Mutating a minibinder against the ribonuclease P protein component

The target is the protein component of ribonuclease P from Gammaproteobacteria, part of the enzyme that trims the 5′ end of precursor tRNA. The site considered here lies along a target helix near the C-terminus, together with the loop leading into it and part of a second loop.

Target sequence: MKKFPNEFGRSRKMTEGDDFKSTIIKGDRQNFSNFSLYSYPNYIGRARLGISVSRKVSKKAVIRNQLKRIVRETFRTRAGRLQAVDCFFKFRPTKYVPNRLLIKQELIESFSKLENTKPSRGY

Starting binder, 68 residues: PPESEERAAEYYRLELLLAVILGDEEAALSIARKAAAAAKKSPTEVMREIVERSEEIKTPEDLERLLQ

A model of the two together, with the target as the first chain:
């Protein structure tokens, strides 16, 4: 069996609320109907992921965890294409129940833009 | 197979709507690219429109009206 790298260990994880403030304040922002993506270069040497899904999106923890899982899975398969960037996904409530297909399409676009855009230097 | 750009856009949007309703994620993501190209929109914009429309299809009768 082929050995897969550990795509979501501690070195690739940002904790909610603590690591994300610098990214939100300084970073670039992409807006989608289900979430915003904030991104900012880091000096850690690899892409890192943070996810926020508040109870306003859903009171059911199962649903909030499903949304986080979709983001983590997409990040895991695409992280090798990213430069050293911190990525923070902040979900927001919408008119309809969160739709897995729309969210997955929005994630594909958001990561594609990161992969094709060289972050500006922090000067 | 569609005979014009306008008919192609309508055709792929119906195919996408059906894939979304049936829950065929791989087909839906693939068809979204075709529908986007035909409509000269982004795949995300097309998917958003179709998912919103799909929320109004709740019964087999709604689906039958759509196919007419």

All structures and binding effects described here are computed, and none has been tested by experiment. Every mutation is in the binder, and each variant is built on and compared with the reference, the best design so far. The first reference is the starting binder, which has no reliable placement on the target.

Variant 1. E25L, in the binder's second helix, is predicted to be deleterious. It trades a negative charge for a hydrophobic side chain. Neither design docks convincingly, so no particular contact can account for the difference.

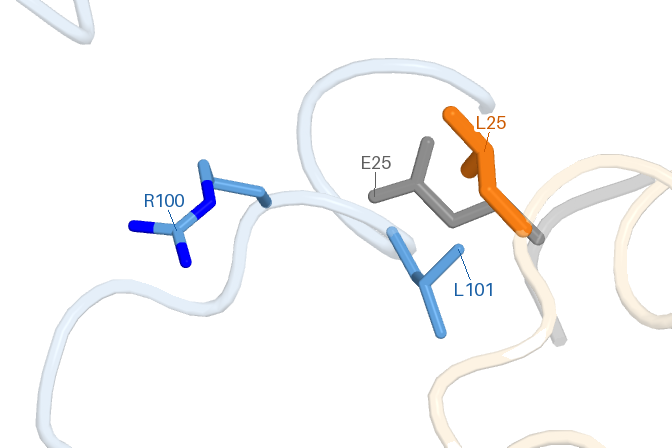
E25L near target R100 and L101, with the old side chain in gray, the new one in orange and target residues in blue. Dashes in these pictures mark polar contacts in a single prediction; only those that persist from model to model count as bonds in the text.

Variant 2. With V20E in the first helix and L29A in the second, the binder is predicted to bind worse. Both mutations remove hydrophobic surface, but the binding mode is uncertain before and after, and their effects cannot be separated.

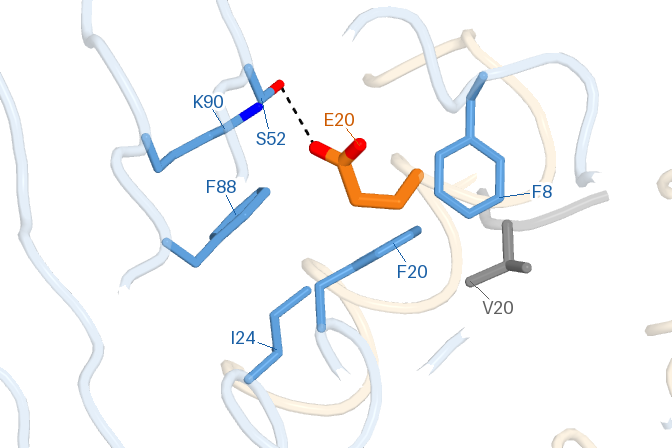
V20E with target F8, F20, I24, S52, F88 and K90, the old binder being laid onto the new pose.

Variant 3. E52R and E55L together score below the reference. The third helix loses two acidic side chains and gains a basic and a hydrophobic one. The binder still finds no well-defined position, leaving the decline without a structural explanation.

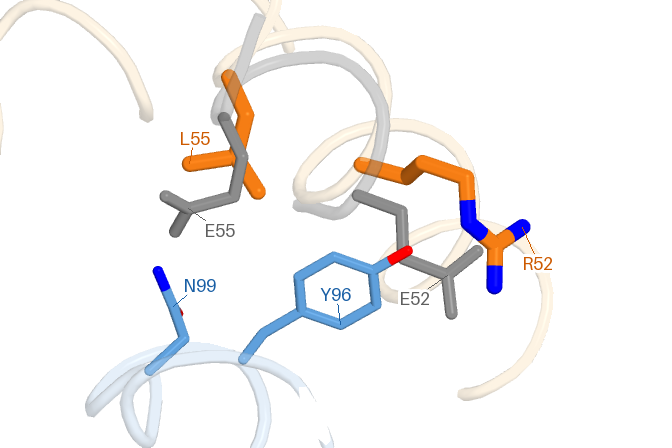
E52R and E55L near target Y96 and N99.

Variant 4. G23D is predicted to be highly beneficial. The binder now docks in a credible pose, with the new aspartate, in the loop between its first two helices, forming a salt bridge to target R100. Glycine has no side chain to offer that arginine, so the added charge pair plausibly anchors the complex. In this pose, binder E25 also pairs with target R100 and K104. G23D is carried forward.

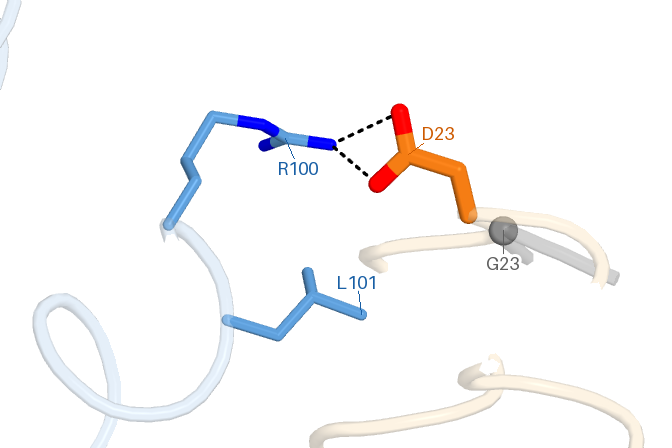
G23D with target R100 and L101.

Variant 5. Combining P43Q and M47D in the third helix makes the predicted affinity much lower. In the reference, binder P43 only grazes target Q105, while M47 rests against target L101, L102 and Q105. The variant no longer docks reliably. Forcing a charged aspartate against two leucines is the likelier cause, although the proline mutation may contribute.

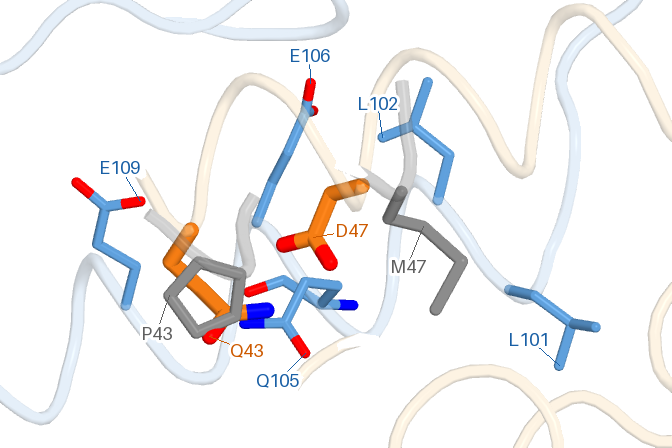
P43Q and M47D with target L101, L102, Q105, E106 and E109, the variant being laid onto the earlier design's pose.

Variant 6. The pair D23E and E25I is expected to give a far weaker binder. Binder D23 and E25 both formed salt bridges to target R100, and E25 also reached target K104 and lay against L101. One mutation lengthens an acid by a carbon and the other removes an acid altogether. The pose becomes uncertain, and either could be responsible.

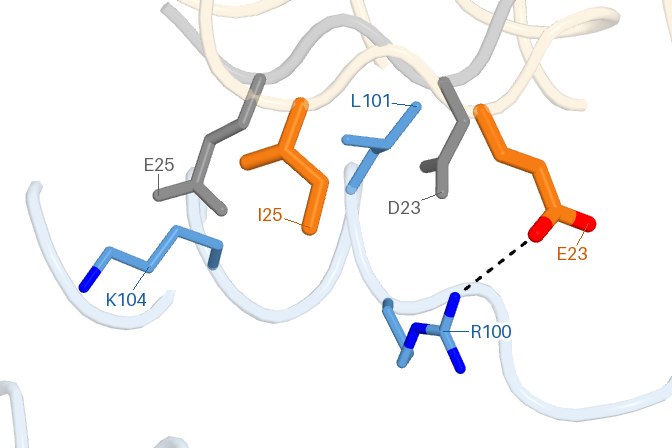
D23E and E25I with target R100, L101 and K104.

Variant 7. E25K is predicted to be strongly deleterious. It puts a positive charge where glutamate paired with target R100 and K104, and no dependable pose remains. Attraction has presumably turned into repulsion, which lysine's carbon chain cannot offset by lying against target L101.

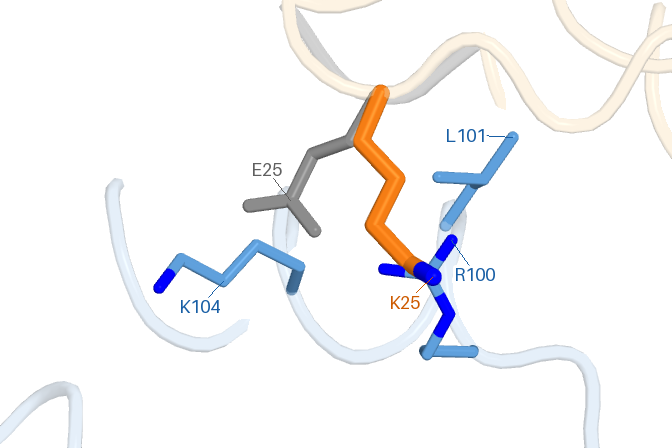
E25K with target R100, L101 and K104, the variant being laid onto the earlier design's pose.

Variant 8. E10R plus E15R, both in the first helix, is predicted to bind better. Neither position makes a lasting contact with the target before or after, so the contacts do not explain the gain. An effect on the binder's own fold or charge distribution is conceivable. Both mutations enter the reference.

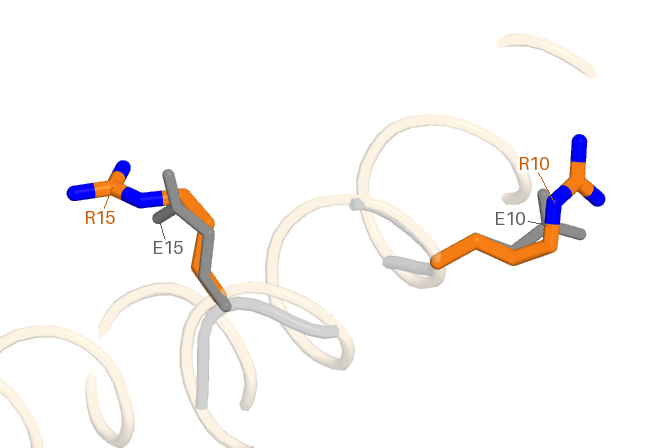
E10R and E15R, with no target residue close enough to be drawn.

Variant 9. E25S scores far below the reference. Serine makes a hydrogen bond to target K104, but the salt bridges to R100 and K104 disappear, as does the contact with target L101. A short, neutral polar group seems a poor substitute for glutamate, which supplies both a charge and a stretch of nonpolar chain.

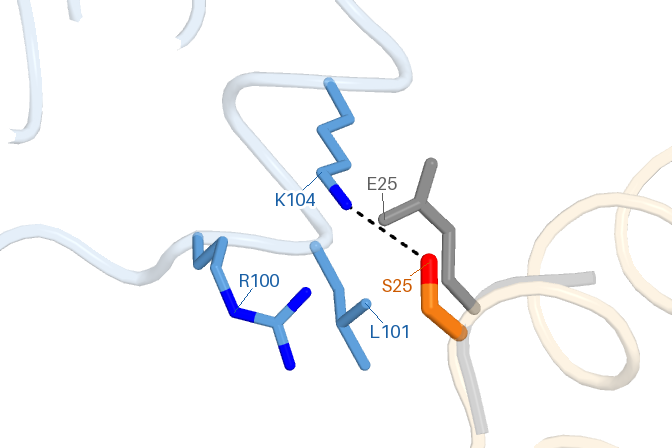
E25S with target R100, L101 and K104.

Variant 10. For D23Q with M47L, the predicted affinity is much lower. Glutamine lacks the charge that binder D23 presented to target R100. Leucine is hydrophobic, but its branched shape may not fit target L101, L102 and Q105 as flexible methionine does. The binder loses its defined placement, and the pair does not reveal which mutation costs more.

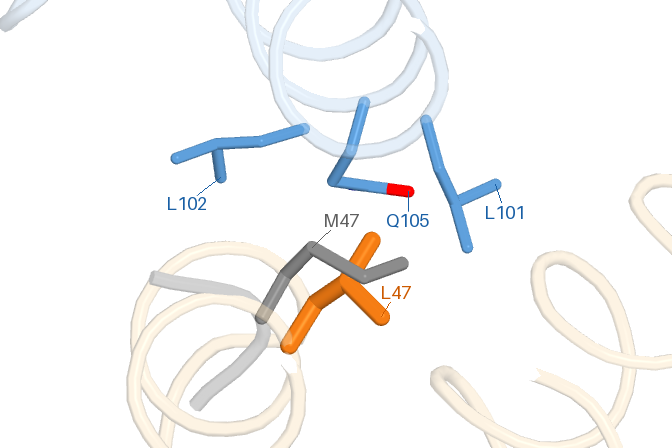
M47L with target L101, L102 and Q105.

Variant 11. The R15F and L29A double mutant is expected to be a much weaker binder. Position 15 has no persistent target contact as either residue. Binder L29, however, sat against target K104, Q105 and I108, and alanine keeps none of these contacts. Lost packing is the natural explanation, though an indirect effect of R15F cannot be excluded.

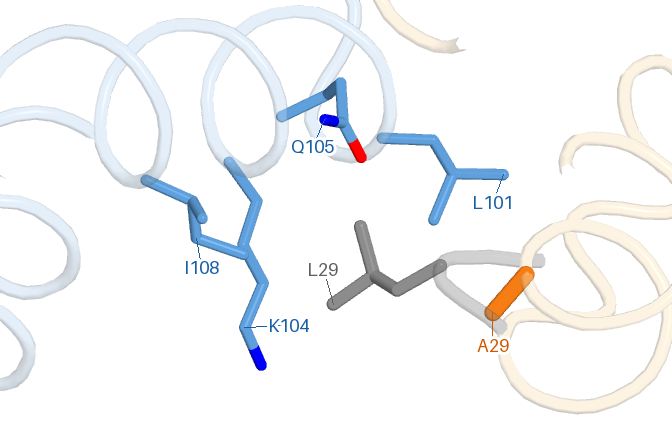
L29A with target L101, K104, Q105 and I108.

Variant 12. E6R together with E55Y is predicted to be beneficial. Position 6, in the first helix, has no stable target contact either way. Binder E55 had none either, but tyrosine lies against target Y96 and hydrogen-bonds to the backbone of target V97. Binder T44 also gains a hydrogen bond to target Q105. Tyrosine's ring and hydroxyl appear well suited to this target loop, although its effect is not isolated from E6R. Both mutations are carried forward.

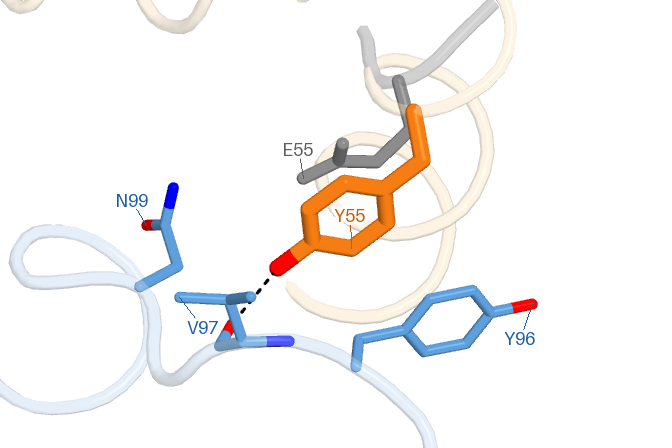
E55Y with target Y96, V97 and N99.

Variant 13. E25V is predicted to bind worse. Valine keeps the contact with target L101 but gives up the salt bridge to target R100. The interface also shifts: binder V20 and M47 lose touch with L101, binder A28 meets it, and binder E56 hydrogen-bonds to target Y96. The new contacts apparently do not make up for those lost, suggesting that nonpolar contact is only part of what E25 provides.

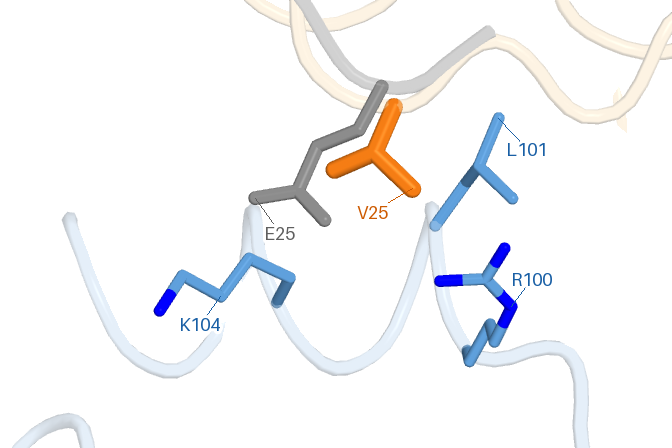
E25V with target R100, L101 and K104.

Variant 14. R48A and V51G, both in the third helix, score far below the reference. Binder R48 leaned on target L102, and V51 on target N99. With both side chains cut back, the docking becomes unreliable. Reduced contact surface is a likely reason, and glycine may also destabilize the helix.

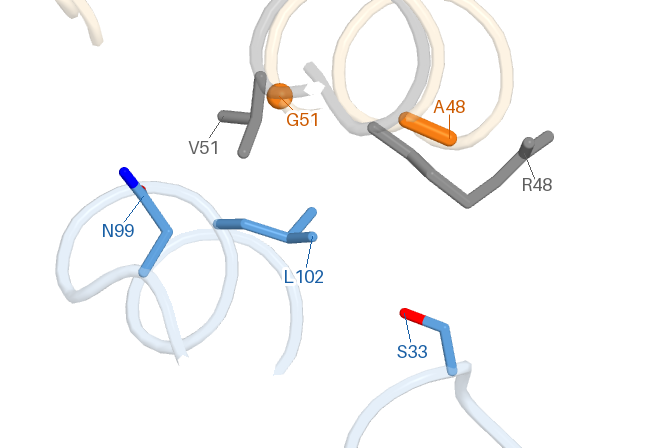
R48A and V51G with target S33, N99 and L102, the variant being laid onto the earlier design's pose.

Variant 15. Pairing E25I with Y55L is predicted to be severely deleterious. Isoleucine cannot form the salt bridge to target R100, and leucine lacks the ring and hydroxyl that engaged target Y96 and V97. No trustworthy pose remains, perhaps because both ends of the interface are disturbed at once.

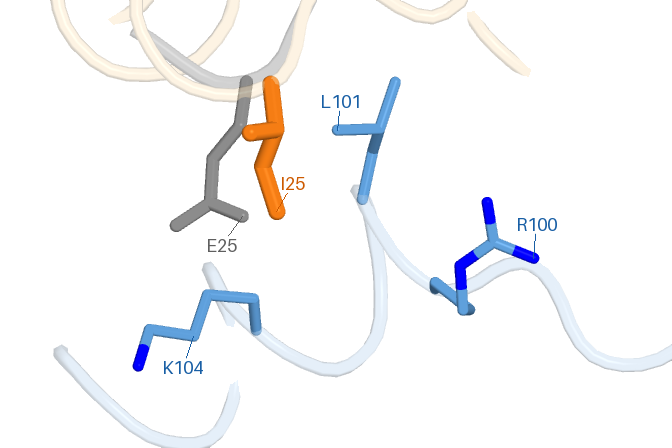
E25I with target R100, L101 and K104.

Variant 16. With E25R and L29Q, the design is expected to be a far weaker binder. Arginine brings a like charge to target R100, echoing E25K, while glutamine puts a polar amide where leucine met target K104, Q105 and I108. Either mismatch could explain why the binder no longer settles on the site.

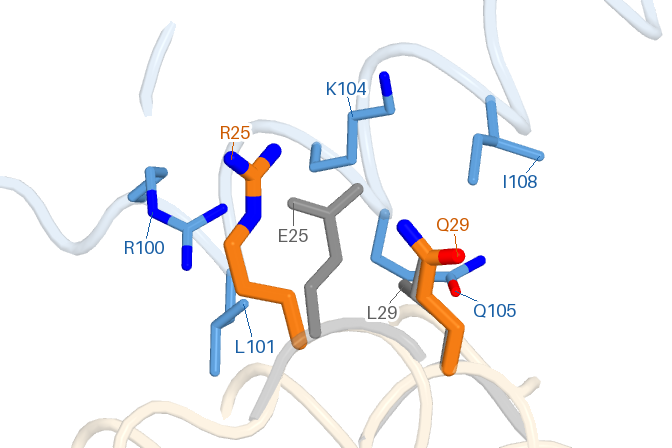
E25R and L29Q with target R100, L101, K104, Q105 and I108, the variant being laid onto the earlier design's pose.

Variant 17. L29F combined with V51K is predicted to bind much worse, and its placement is uncertain. Phenylalanine may be too bulky for the space leucine filled beside target K104, Q105 and I108. Lysine puts a long, charged side chain where compact valine touched target N99. These are inferences, since neither mutation is tested alone.

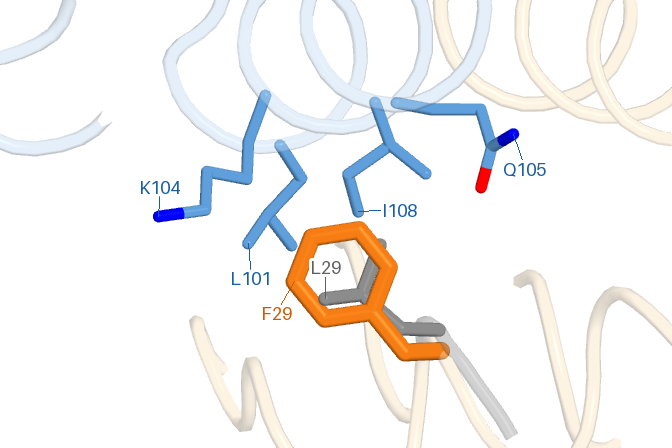
L29F with target L101, K104, Q105 and I108.

Variant 18. The predicted affinity is lower for V20L with Y55L. Binder L20 still touches target L101, as valine did, and L55 still touches target Y96. The hydrogen bond to the backbone of target V97 is gone, which points to a role for the tyrosine hydroxyl, though the larger residue at 20 may also carry a cost.

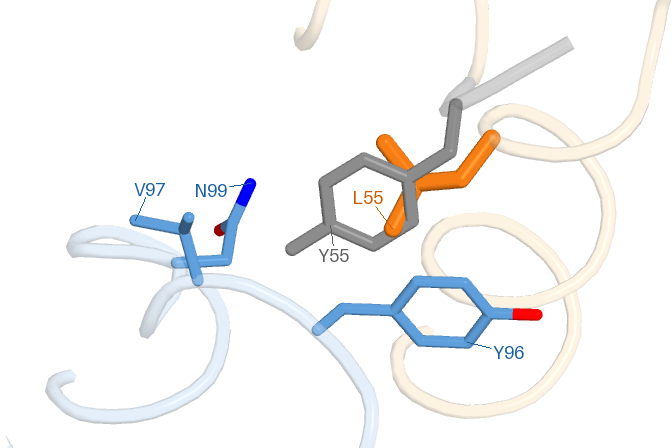
Y55L with target Y96, V97 and N99.

Variant 19. R48K is predicted to be neutral. Lysine preserves the contact with target L102 and adds one with target S33, while binder T44 loses its hydrogen bond to target Q105. The two long, basic side chains seem about equally able to cover the leucine. The reference keeps R48.

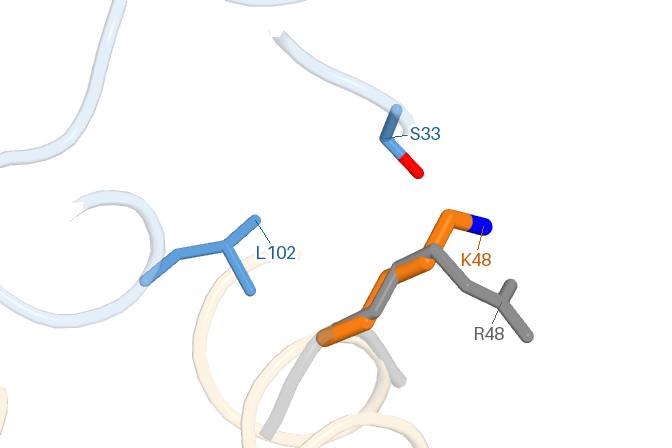
R48K with target S33 and L102.

The best design overall is variant 12, which carries E6R, E10R, E15R, G23D and E55Y. It is predicted to bind far better than the starting binder, and its modeled interface is well defined.

Final binder: PPESERRAARYYRLRLLLAVILDDEEAALSIARKAAAAAKKSPTEVMREIVERSYEIKTPEDLERLLQ

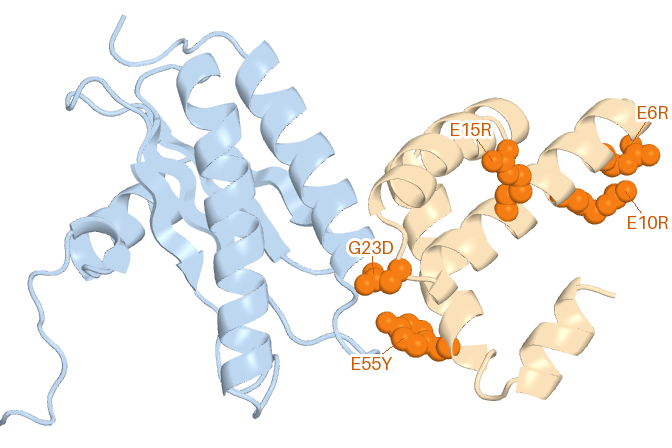
The whole final complex, with the target in pale blue, the binder in pale orange and the side chains that differ from the start as orange spheres.

For this target, the predictions most clearly favor acidic side chains facing target R100: aspartate at binder position 23 and glutamate at 25. G23D alone brings a large predicted gain, and every variant that replaces E25 scores below its reference, whether the replacement is hydrophobic, polar or basic.

Beside these salt bridges, the models favor nonpolar packing along the target helix. Binder V20 and M47 meet target L101, M47 extends to L102 and Q105, and binder L29 covers target K104, Q105 and I108. Binder position 48 accepts arginine or lysine against target L102, and binder T44 hydrogen-bonds to target Q105 and E109 while touching E106. At the target loop, the favored arrangement has binder V51 against N99, binder E52 against Y96, and tyrosine at 55 to both contact Y96 and hydrogen-bond to the V97 backbone. Arginines at binder positions 6, 10 and 15 accompany predicted gains without any direct contact to explain them.

The predictions argue against removing or reversing the negative charge near target R100. On the less certain evidence of paired mutations, they also disfavor placing an acid against the target's leucines, shrinking or enlarging the binder's packing residues, and giving up the tyrosine at 55.